# Side-chain choices in a minibinder for the S4 domain of tyrosine–tRNA ligase

The target is the S4 RNA-binding domain of tyrosine–tRNA ligase from Clostridium kluyveri, the enzyme that attaches tyrosine to its tRNA.

Target sequence: CSVVELLVDIHILPSKSEARRLIKQNGLTINGEKVTDSELKVTKDHFKNGELLIRRGKKNYNRIIIK

Starting binder, 83 residues: SNLSPSQQDFGIGLELAIAILESQHQDADPKTKRILDEFLRKAREIRDRGLFSERSARELEKLFSKHPIGRRAFEFFMQVWLN

Predicted starting complex, target first:
């Protein structure tokens, strides 16, 4: 299961198509790292600090918090 | 905390499954909301009681298999717990 699928499932992104467009435009980052592959898989390391910080474009931030 | 690395991963995966179920619950029709409520109750019980065992995972698999949203949440749980 990919990060893109997760973000669509939890309604941060409206569709996989929008995710691919953002990735092509370098408009999607996870924990400060640019996403370059739409098939990037979710791993436990994404949540090491108890959260997953998502940036879409220049100013849209979302945070998934895990305790 | 006295959790082993595997138990920590279980906890992380379980929180992810709960987040998926909560998000899907917001948009679900009443019948589906009732099913997801049952899934959330069990997942939250396991989380809150720290029951991070293979037995709990099998219970989650059996319960979540009742609906496609549950099966998908379980897939993400397993991916995080065991990978």
């Amino acid at each position: 299961c990919s990060v893109v699928e997760l973000l669509v499932d939890i309604h941060i992104l409206p569709s996989k198509s929008e995710a691919r467009r953002l990735i092509k435009q370098n408009g999607l980052t996870i924990n400060g790292e640019k996403v370059t592959d739409s098939e990037l898989k979710v791993t436990k390391d994404h949540f090491k600090n108890g959260e997953l910080l998502i940036r879409r474009g220049k100013k849209n931030y979302n945070r998934i918090i895990i305790k | 905390s006295n959790l082993s690395p595997s138990q920590q991963d279980f906890g992380i995966g379980l929180e992810l499954a709960i987040a998926i179920l909560e998000s899907q619950h917001q948009d679900a029709d009443p019948k589906t909301k009732r099913i997801l409520d049952e899934f959330l109750r069990k997942a939250r019980e396991i989380r809150d009681r720290g029951l991070f065992s293979e037995r709990s995972a099998r219970e989650l698999e059996k319960l979540f298999s009742k609906h496609p949203i549950g099966r998908r949440a379980f897939e993400f749980f397993m991916q995080v717990w065991l990978n």

The site on the target combines hydrophobic residues, including L6, I10, F47 and I66, with the charged side chains of E5, D9 and K44 and loop residues such as C1, H11 and V42. The binder meets it with helices 1 and 4.

Every structure and binding effect described here is predicted by computation rather than measured. Each mutant carries one mutation in the binder and is compared with the current lead, the best design so far.

1. Would D to Q at position 9 give us a better binder than the starting design? No, the prediction is a worse one. Binder D9, in helix 1, lies against target K44 and forms a salt bridge with it. Glutamine gives up the charge and adds length, either of which might matter, but the mutant cannot be placed reliably on the target.

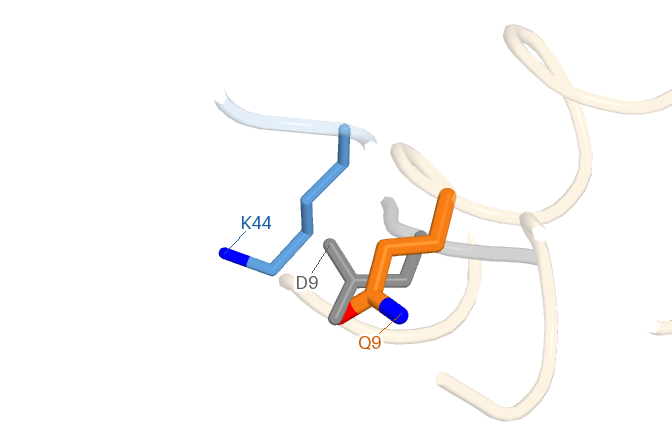
D to Q at position 9 beside target K44, with the old side chain in gray, the new one in orange and the target in blue. Here and below, any dashes link polar atoms that lie close in one sampled model; only those that persist from model to model count as bonds in the text.

2. Does F to Q at position 76 gain or lose affinity? It is predicted to lose. In helix 4, binder F76 rests against target C1, E5, L6 and V42. The mutant's binding geometry is uncertain, but a flexible polar amide is probably a poor substitute for a broad ring over L6 and V42.

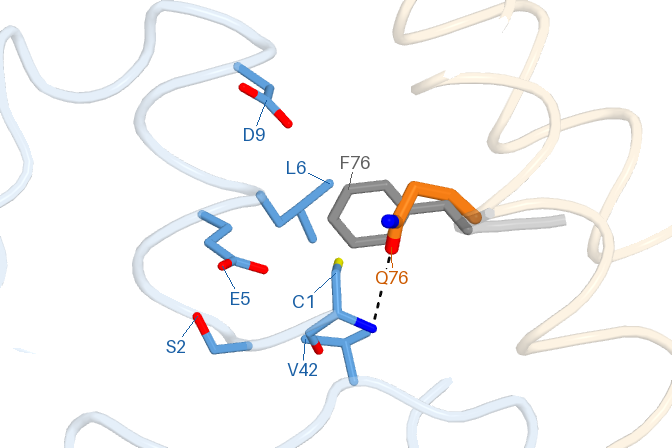
F to Q at position 76, with target C1, E5, L6 and V42.

3. Does S to N at position 23 give better affinity than the current lead has? No, the computed affinity is poorer. Binder S23, in helix 1, sits against target I10. Asparagine is also polar but needs more room, so crowding is a possible cause, though there is no dependable structure to confirm it.

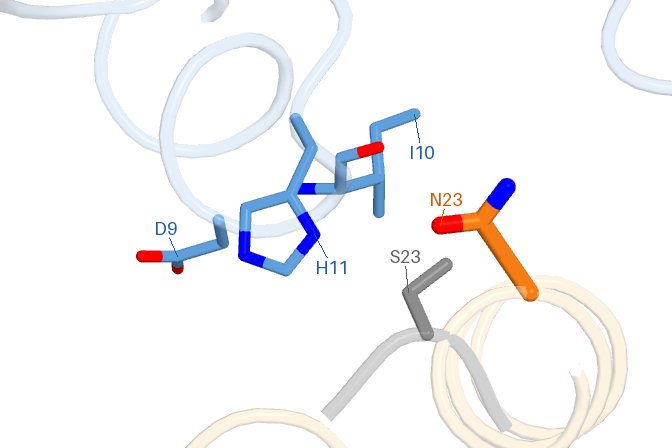
S to N at position 23, with target D9, I10 and H11.

4. Is there any binding benefit from F to N at position 76? None, it is a predicted liability. Where phenylalanine covers target C1, E5, L6 and V42, asparagine yields no trustworthy arrangement. Both amides fall short here, which suggests that this patch needs nonpolar bulk.

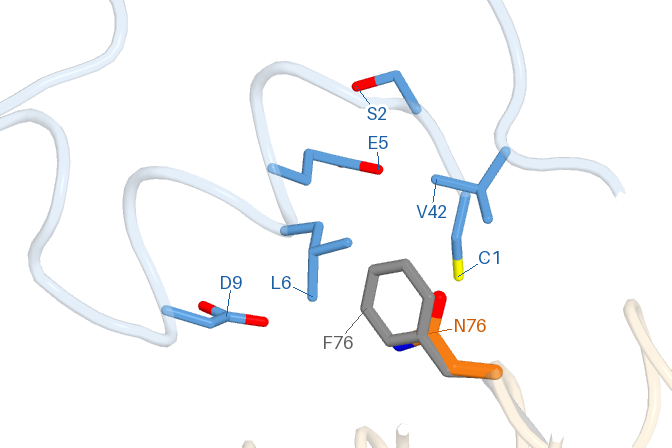
F to N at position 76, laid onto the earlier design's pose, with target C1, E5, L6 and V42.

5. Is S to W at position 23 a gain, a loss or a wash? A predicted loss. The largest side chain replaces a small one touching target I10, and the binder's placement becomes uncertain. A hydrophobic neighbor might seem to invite tryptophan, but there is probably too little space for it.

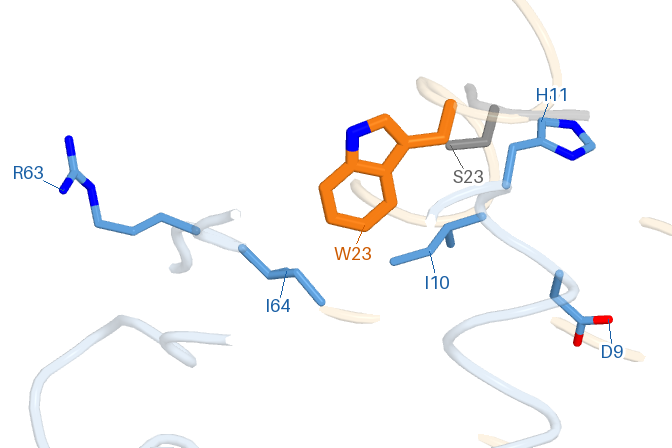
S to W at position 23, with target D9, I10, H11, R63 and I64.

6. What should we expect from I to Y at position 20? It is expected to diminish binding. Binder I20, in helix 1, makes an aliphatic contact with target L6. Tyrosine's longer reach and polar tip may fit badly there, although its contacts cannot be assigned. The starting design is still the current lead.

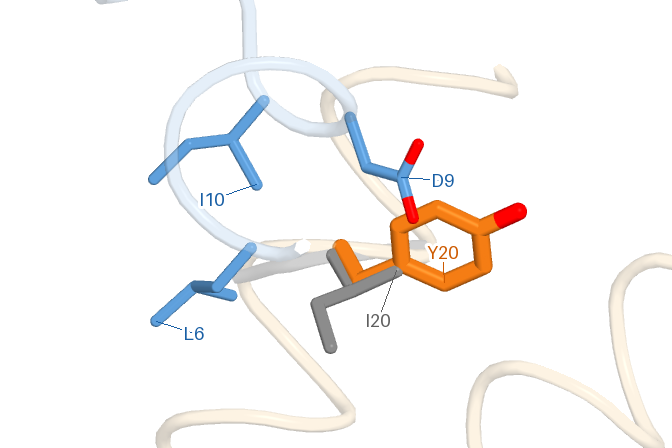
I to Y at position 20, with target L6, D9 and I10.

7. Would E to R at position 15 give us a better binder? Yes, it is predicted to. Binder E15, in helix 1, touches target I66, whereas arginine lies against K67; binder I12 also loses its contact with I66. Arginine beside lysine is no obvious charge match, but their long hydrocarbon stems can pack together while the charged tips stay apart, which may be what helps. This mutant becomes the current lead, and R15 is carried forward.

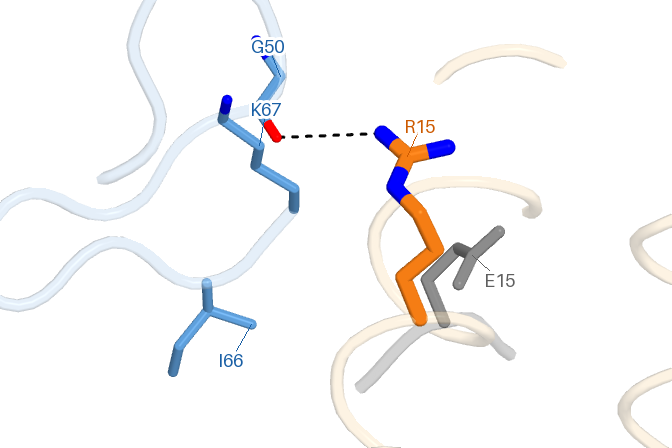
E to R at position 15, with target G50, I66 and K67.

8. Does affinity rise or fall with S to D at position 23? It falls sharply in the prediction. In the current lead, binder S23 touches target I10 and makes a backbone hydrogen bond to H11. The aspartate mutant has no well-defined fit. Extra size is again a suspect, along with the cost of stripping water from a charge beside isoleucine.

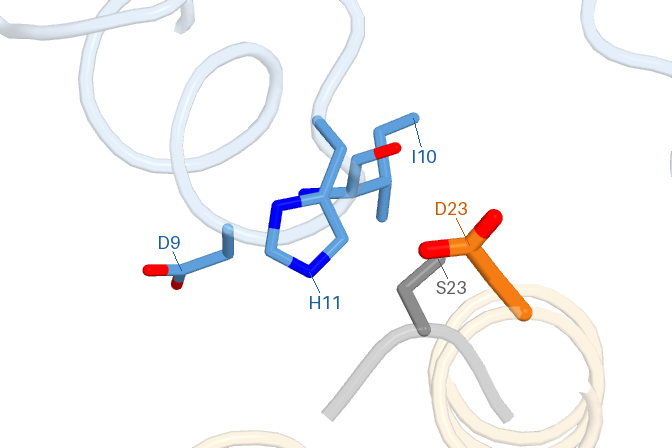
S to D at position 23, with target D9, I10 and H11.

9. Does D to A at position 9 improve on the current lead's affinity? Yes, the predicted affinity is far better. Alanine loses the salt bridge to target K44 but still packs against it, and binder V80 gains a contact with target T43. Removing the charge seems insufficient as an explanation, since glutamine fares worse in the starting design. Alanine's small size and strong preference for helices may be worth more than the ion pair. A9 joins R15 in the current lead.

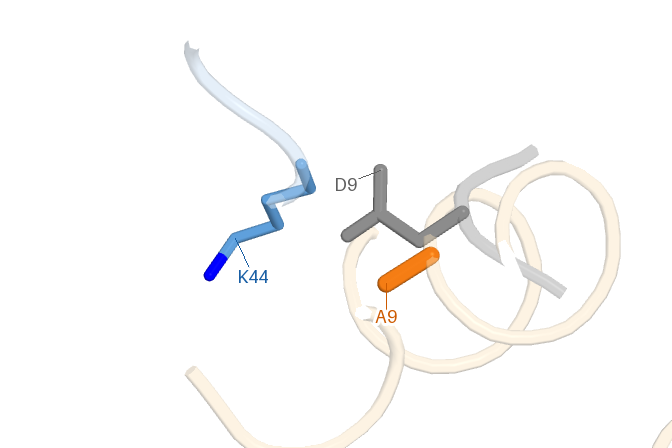
D to A at position 9, with target K44.

10. Does binding benefit from R to Y at position 15? No, the mutation is a large predicted liability. Arginine lies along target K67, while the tyrosine mutant cannot be positioned with confidence. A rigid ring may be unable to follow the end of the target chain as the long, flexible arginine does.

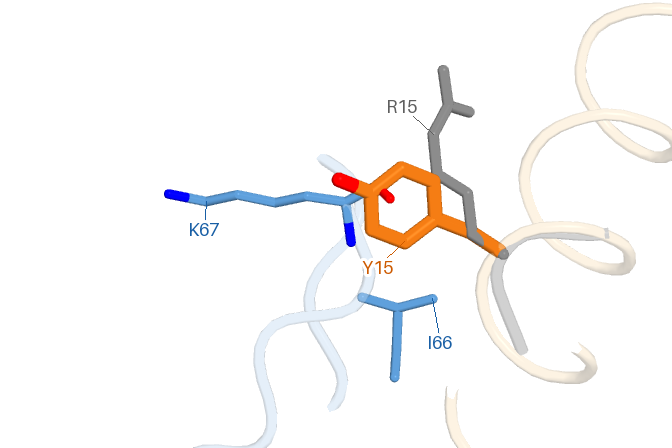
R to Y at position 15, laid onto the earlier design's pose, with target I66 and K67.

11. What about I to L at position 12: gain, loss or wash? A computed gain. This helix 1 residue keeps its contact with target F47 and now also reaches G50, while binder R72 stops packing against target D9. Leucine has the same atoms as isoleucine but branches farther from the backbone, which probably suits both this surface and the helix. The current lead now carries A9, L12 and R15.

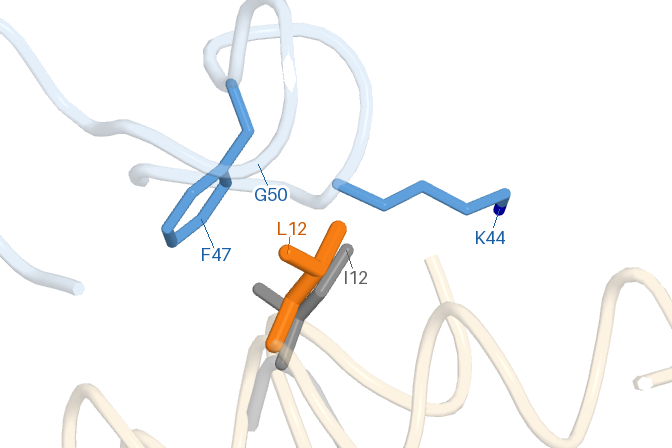
I to L at position 12, with target K44, F47 and G50.

12. What is the expected effect of E to R at position 75? Essentially none, so E75 stays. Either side chain reaches from helix 4 to target C1. Elsewhere, binder Q79 gains packing against C1, and binder R72 loses its salt bridge to target E5. Tolerance of a full reversal suggests that charge matters little at position 75.

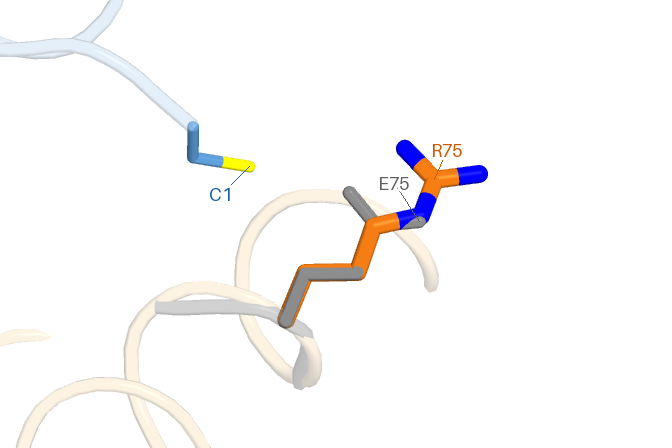
E to R at position 75, with target C1.

13. Would we get a better binder from Q to H at position 79? No, a far worse one is predicted. Binder Q79, in helix 4, hydrogen-bonds to the backbone of target C1 and V42 and touches K41. Histidine keeps the K41 contact but loses the hydrogen bonds, and new packing between binder V80 and target V42 does not compensate. Although histidine can donate and accept hydrogen bonds, its ring apparently cannot place them where glutamine's amide does.

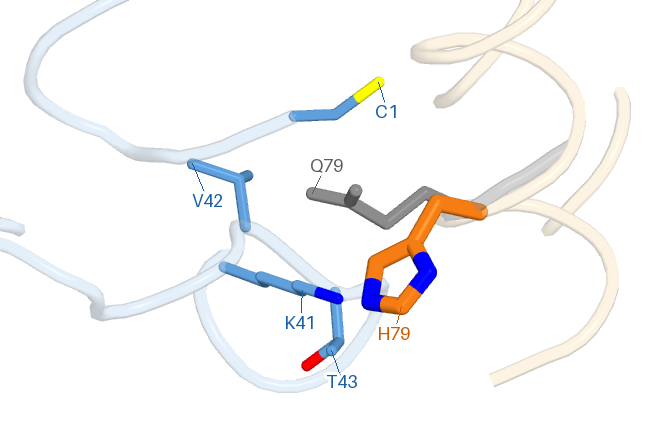
Q to H at position 79, with target C1, K41, V42 and T43.

14. Does R to H at position 72 gain or lose affinity? Neither, by the prediction, and R72 stays. From helix 4, arginine forms salt bridges with target E5 and D9. Histidine instead rests against E5 and hydrogen-bonds to D9, while binder Q79 adds packing against target C1. These acidic residues seem about as well served by that arrangement as by ion pairs.

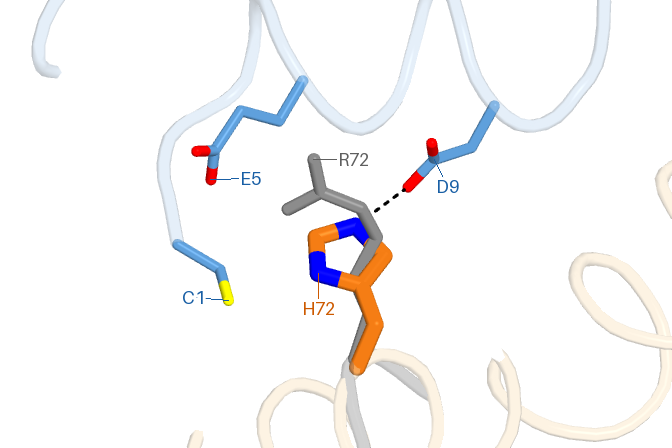
R to H at position 72, with target C1, E5 and D9.

15. Does L to V at position 12 give better affinity than the current lead has? No, the modelled affinity is poorer. Valine still touches target F47 but no longer reaches G50, and binder R72 again packs against target D9. This echoes isoleucine: both branch close to the backbone and miss G50, supporting the idea that leucine's shape matters.

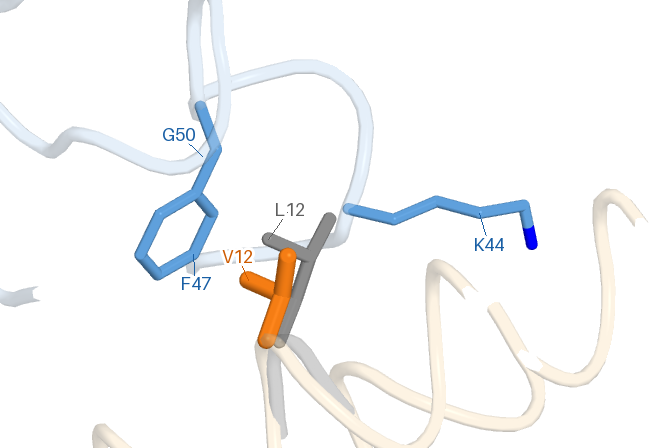
L to V at position 12, with target K44, F47 and G50.

16. Is there any benefit from A to G at position 19? None, the predicted cost is large. Binder A19, in helix 1, sets its methyl group against target I66, while glycine makes no lasting contact. Binder A9 loses target K44, L12 loses target G50, and S23 trades its hydrogen bond with target H11 for one to the backbone of I10. New contacts from binder R15 to target I66 and binder Q79 to target V42 do not rescue it. A small cavity and a more flexible helix could together explain such widespread change.

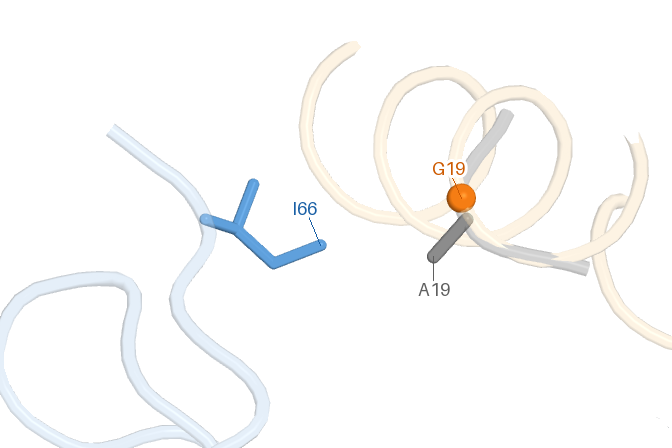
A to G at position 19, with target I66.

17. Is E to V at position 75 a gain, a loss or a wash? A predicted wash, so the current lead stands. Valine touches target C1 as glutamate does. Binder Q79 and V80 gain packing against target C1 and V42 respectively, while binder R72 loses its salt bridge to target E5. Acidic, basic and nonpolar side chains all appear adequate here.

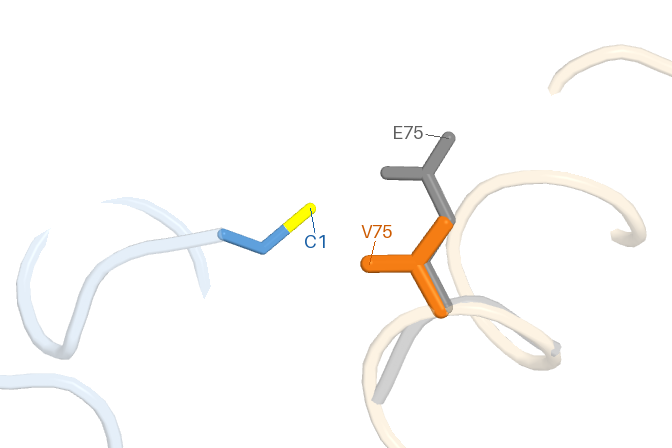
E to V at position 75, with target C1.

18. What do we expect from S to N at position 23, now in the presence of A9, L12 and R15? It is expected to diminish binding greatly. Serine touches target I10 and H11 and makes a backbone hydrogen bond to H11. Asparagine retains only the I10 contact. A larger side chain may hold the helix away from H11, a reading that also fits aspartate and tryptophan.

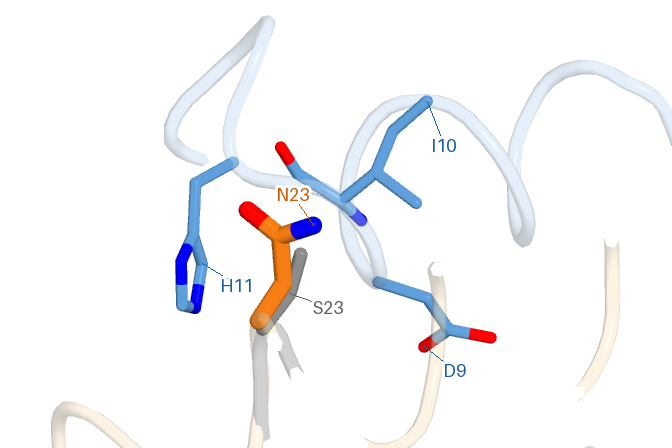
S to N at position 23, with target D9, I10 and H11.

19. Would Q to E at position 26 give us a better binder? No, an equivalent one is predicted, and Q26 stays. This helix 1 residue only grazes target H11, whether it is an amide or an acid, so the added charge probably has little to act on.

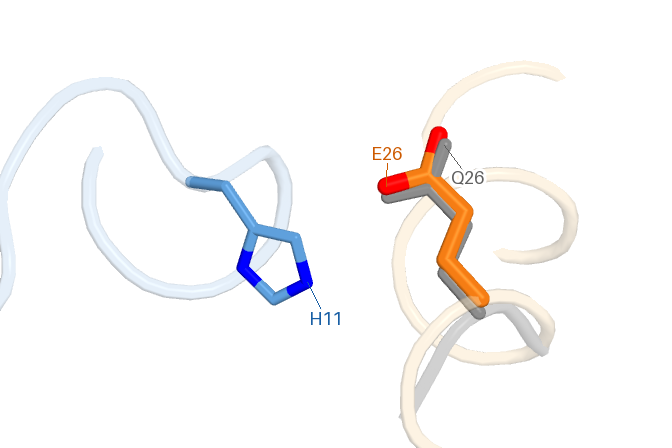
Q to E at position 26, with target H11.

The best design overall is mutant 11, which combines D to A at position 9, I to L at position 12 and E to R at position 15. It is predicted to bind far better than the starting design, and its interface is modelled with confidence.

Final sequence: SNLSPSQQAFGLGLRLAIAILESQHQDADPKTKRILDEFLRKAREIRDRGLFSERSARELEKLFSKHPIGRRAFEFFMQVWLN

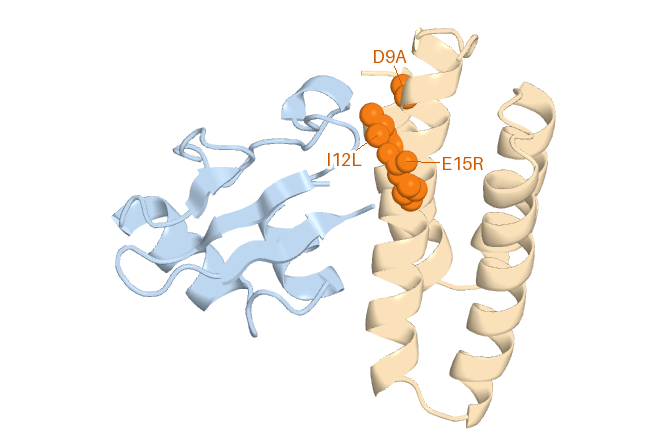
The whole final complex, with the target in pale blue, the binder in pale orange and the side chains that differ from the start as orange spheres.

So what does this target want from a binder? Along helix 1, the predictions favor a close fit of shapes: alanine at position 9 against target K44, leucine at 12 reaching F47 and G50, and arginine at 15, which in the final model lies along K67 and hydrogen-bonds to the backbone of G50. Farther along, they favor alanine at 19 against target I66, isoleucine at 20 against L6, and a small serine at 23 beside I10 and H11. Binder L16, Q24 and D27 also make contacts, but no mutant tests them.

On helix 4, the predictions favor a hydrophobic ring at position 76 over target C1, E5 and L6, and glutamine at 79 to hydrogen-bond with the target backbone. Positions 72 and 75, like 26 in helix 1, tolerate the alternatives tried. The choices to avoid are glutamine at 9, valine at 12, tyrosine at 15 or 20, glycine at 19, larger residues at 23, polar amides at 76 and histidine at 79. Across these mutants, predicted binding depends more on well-fitted packing and hydrogen bonds involving the backbone than on keeping salt bridges.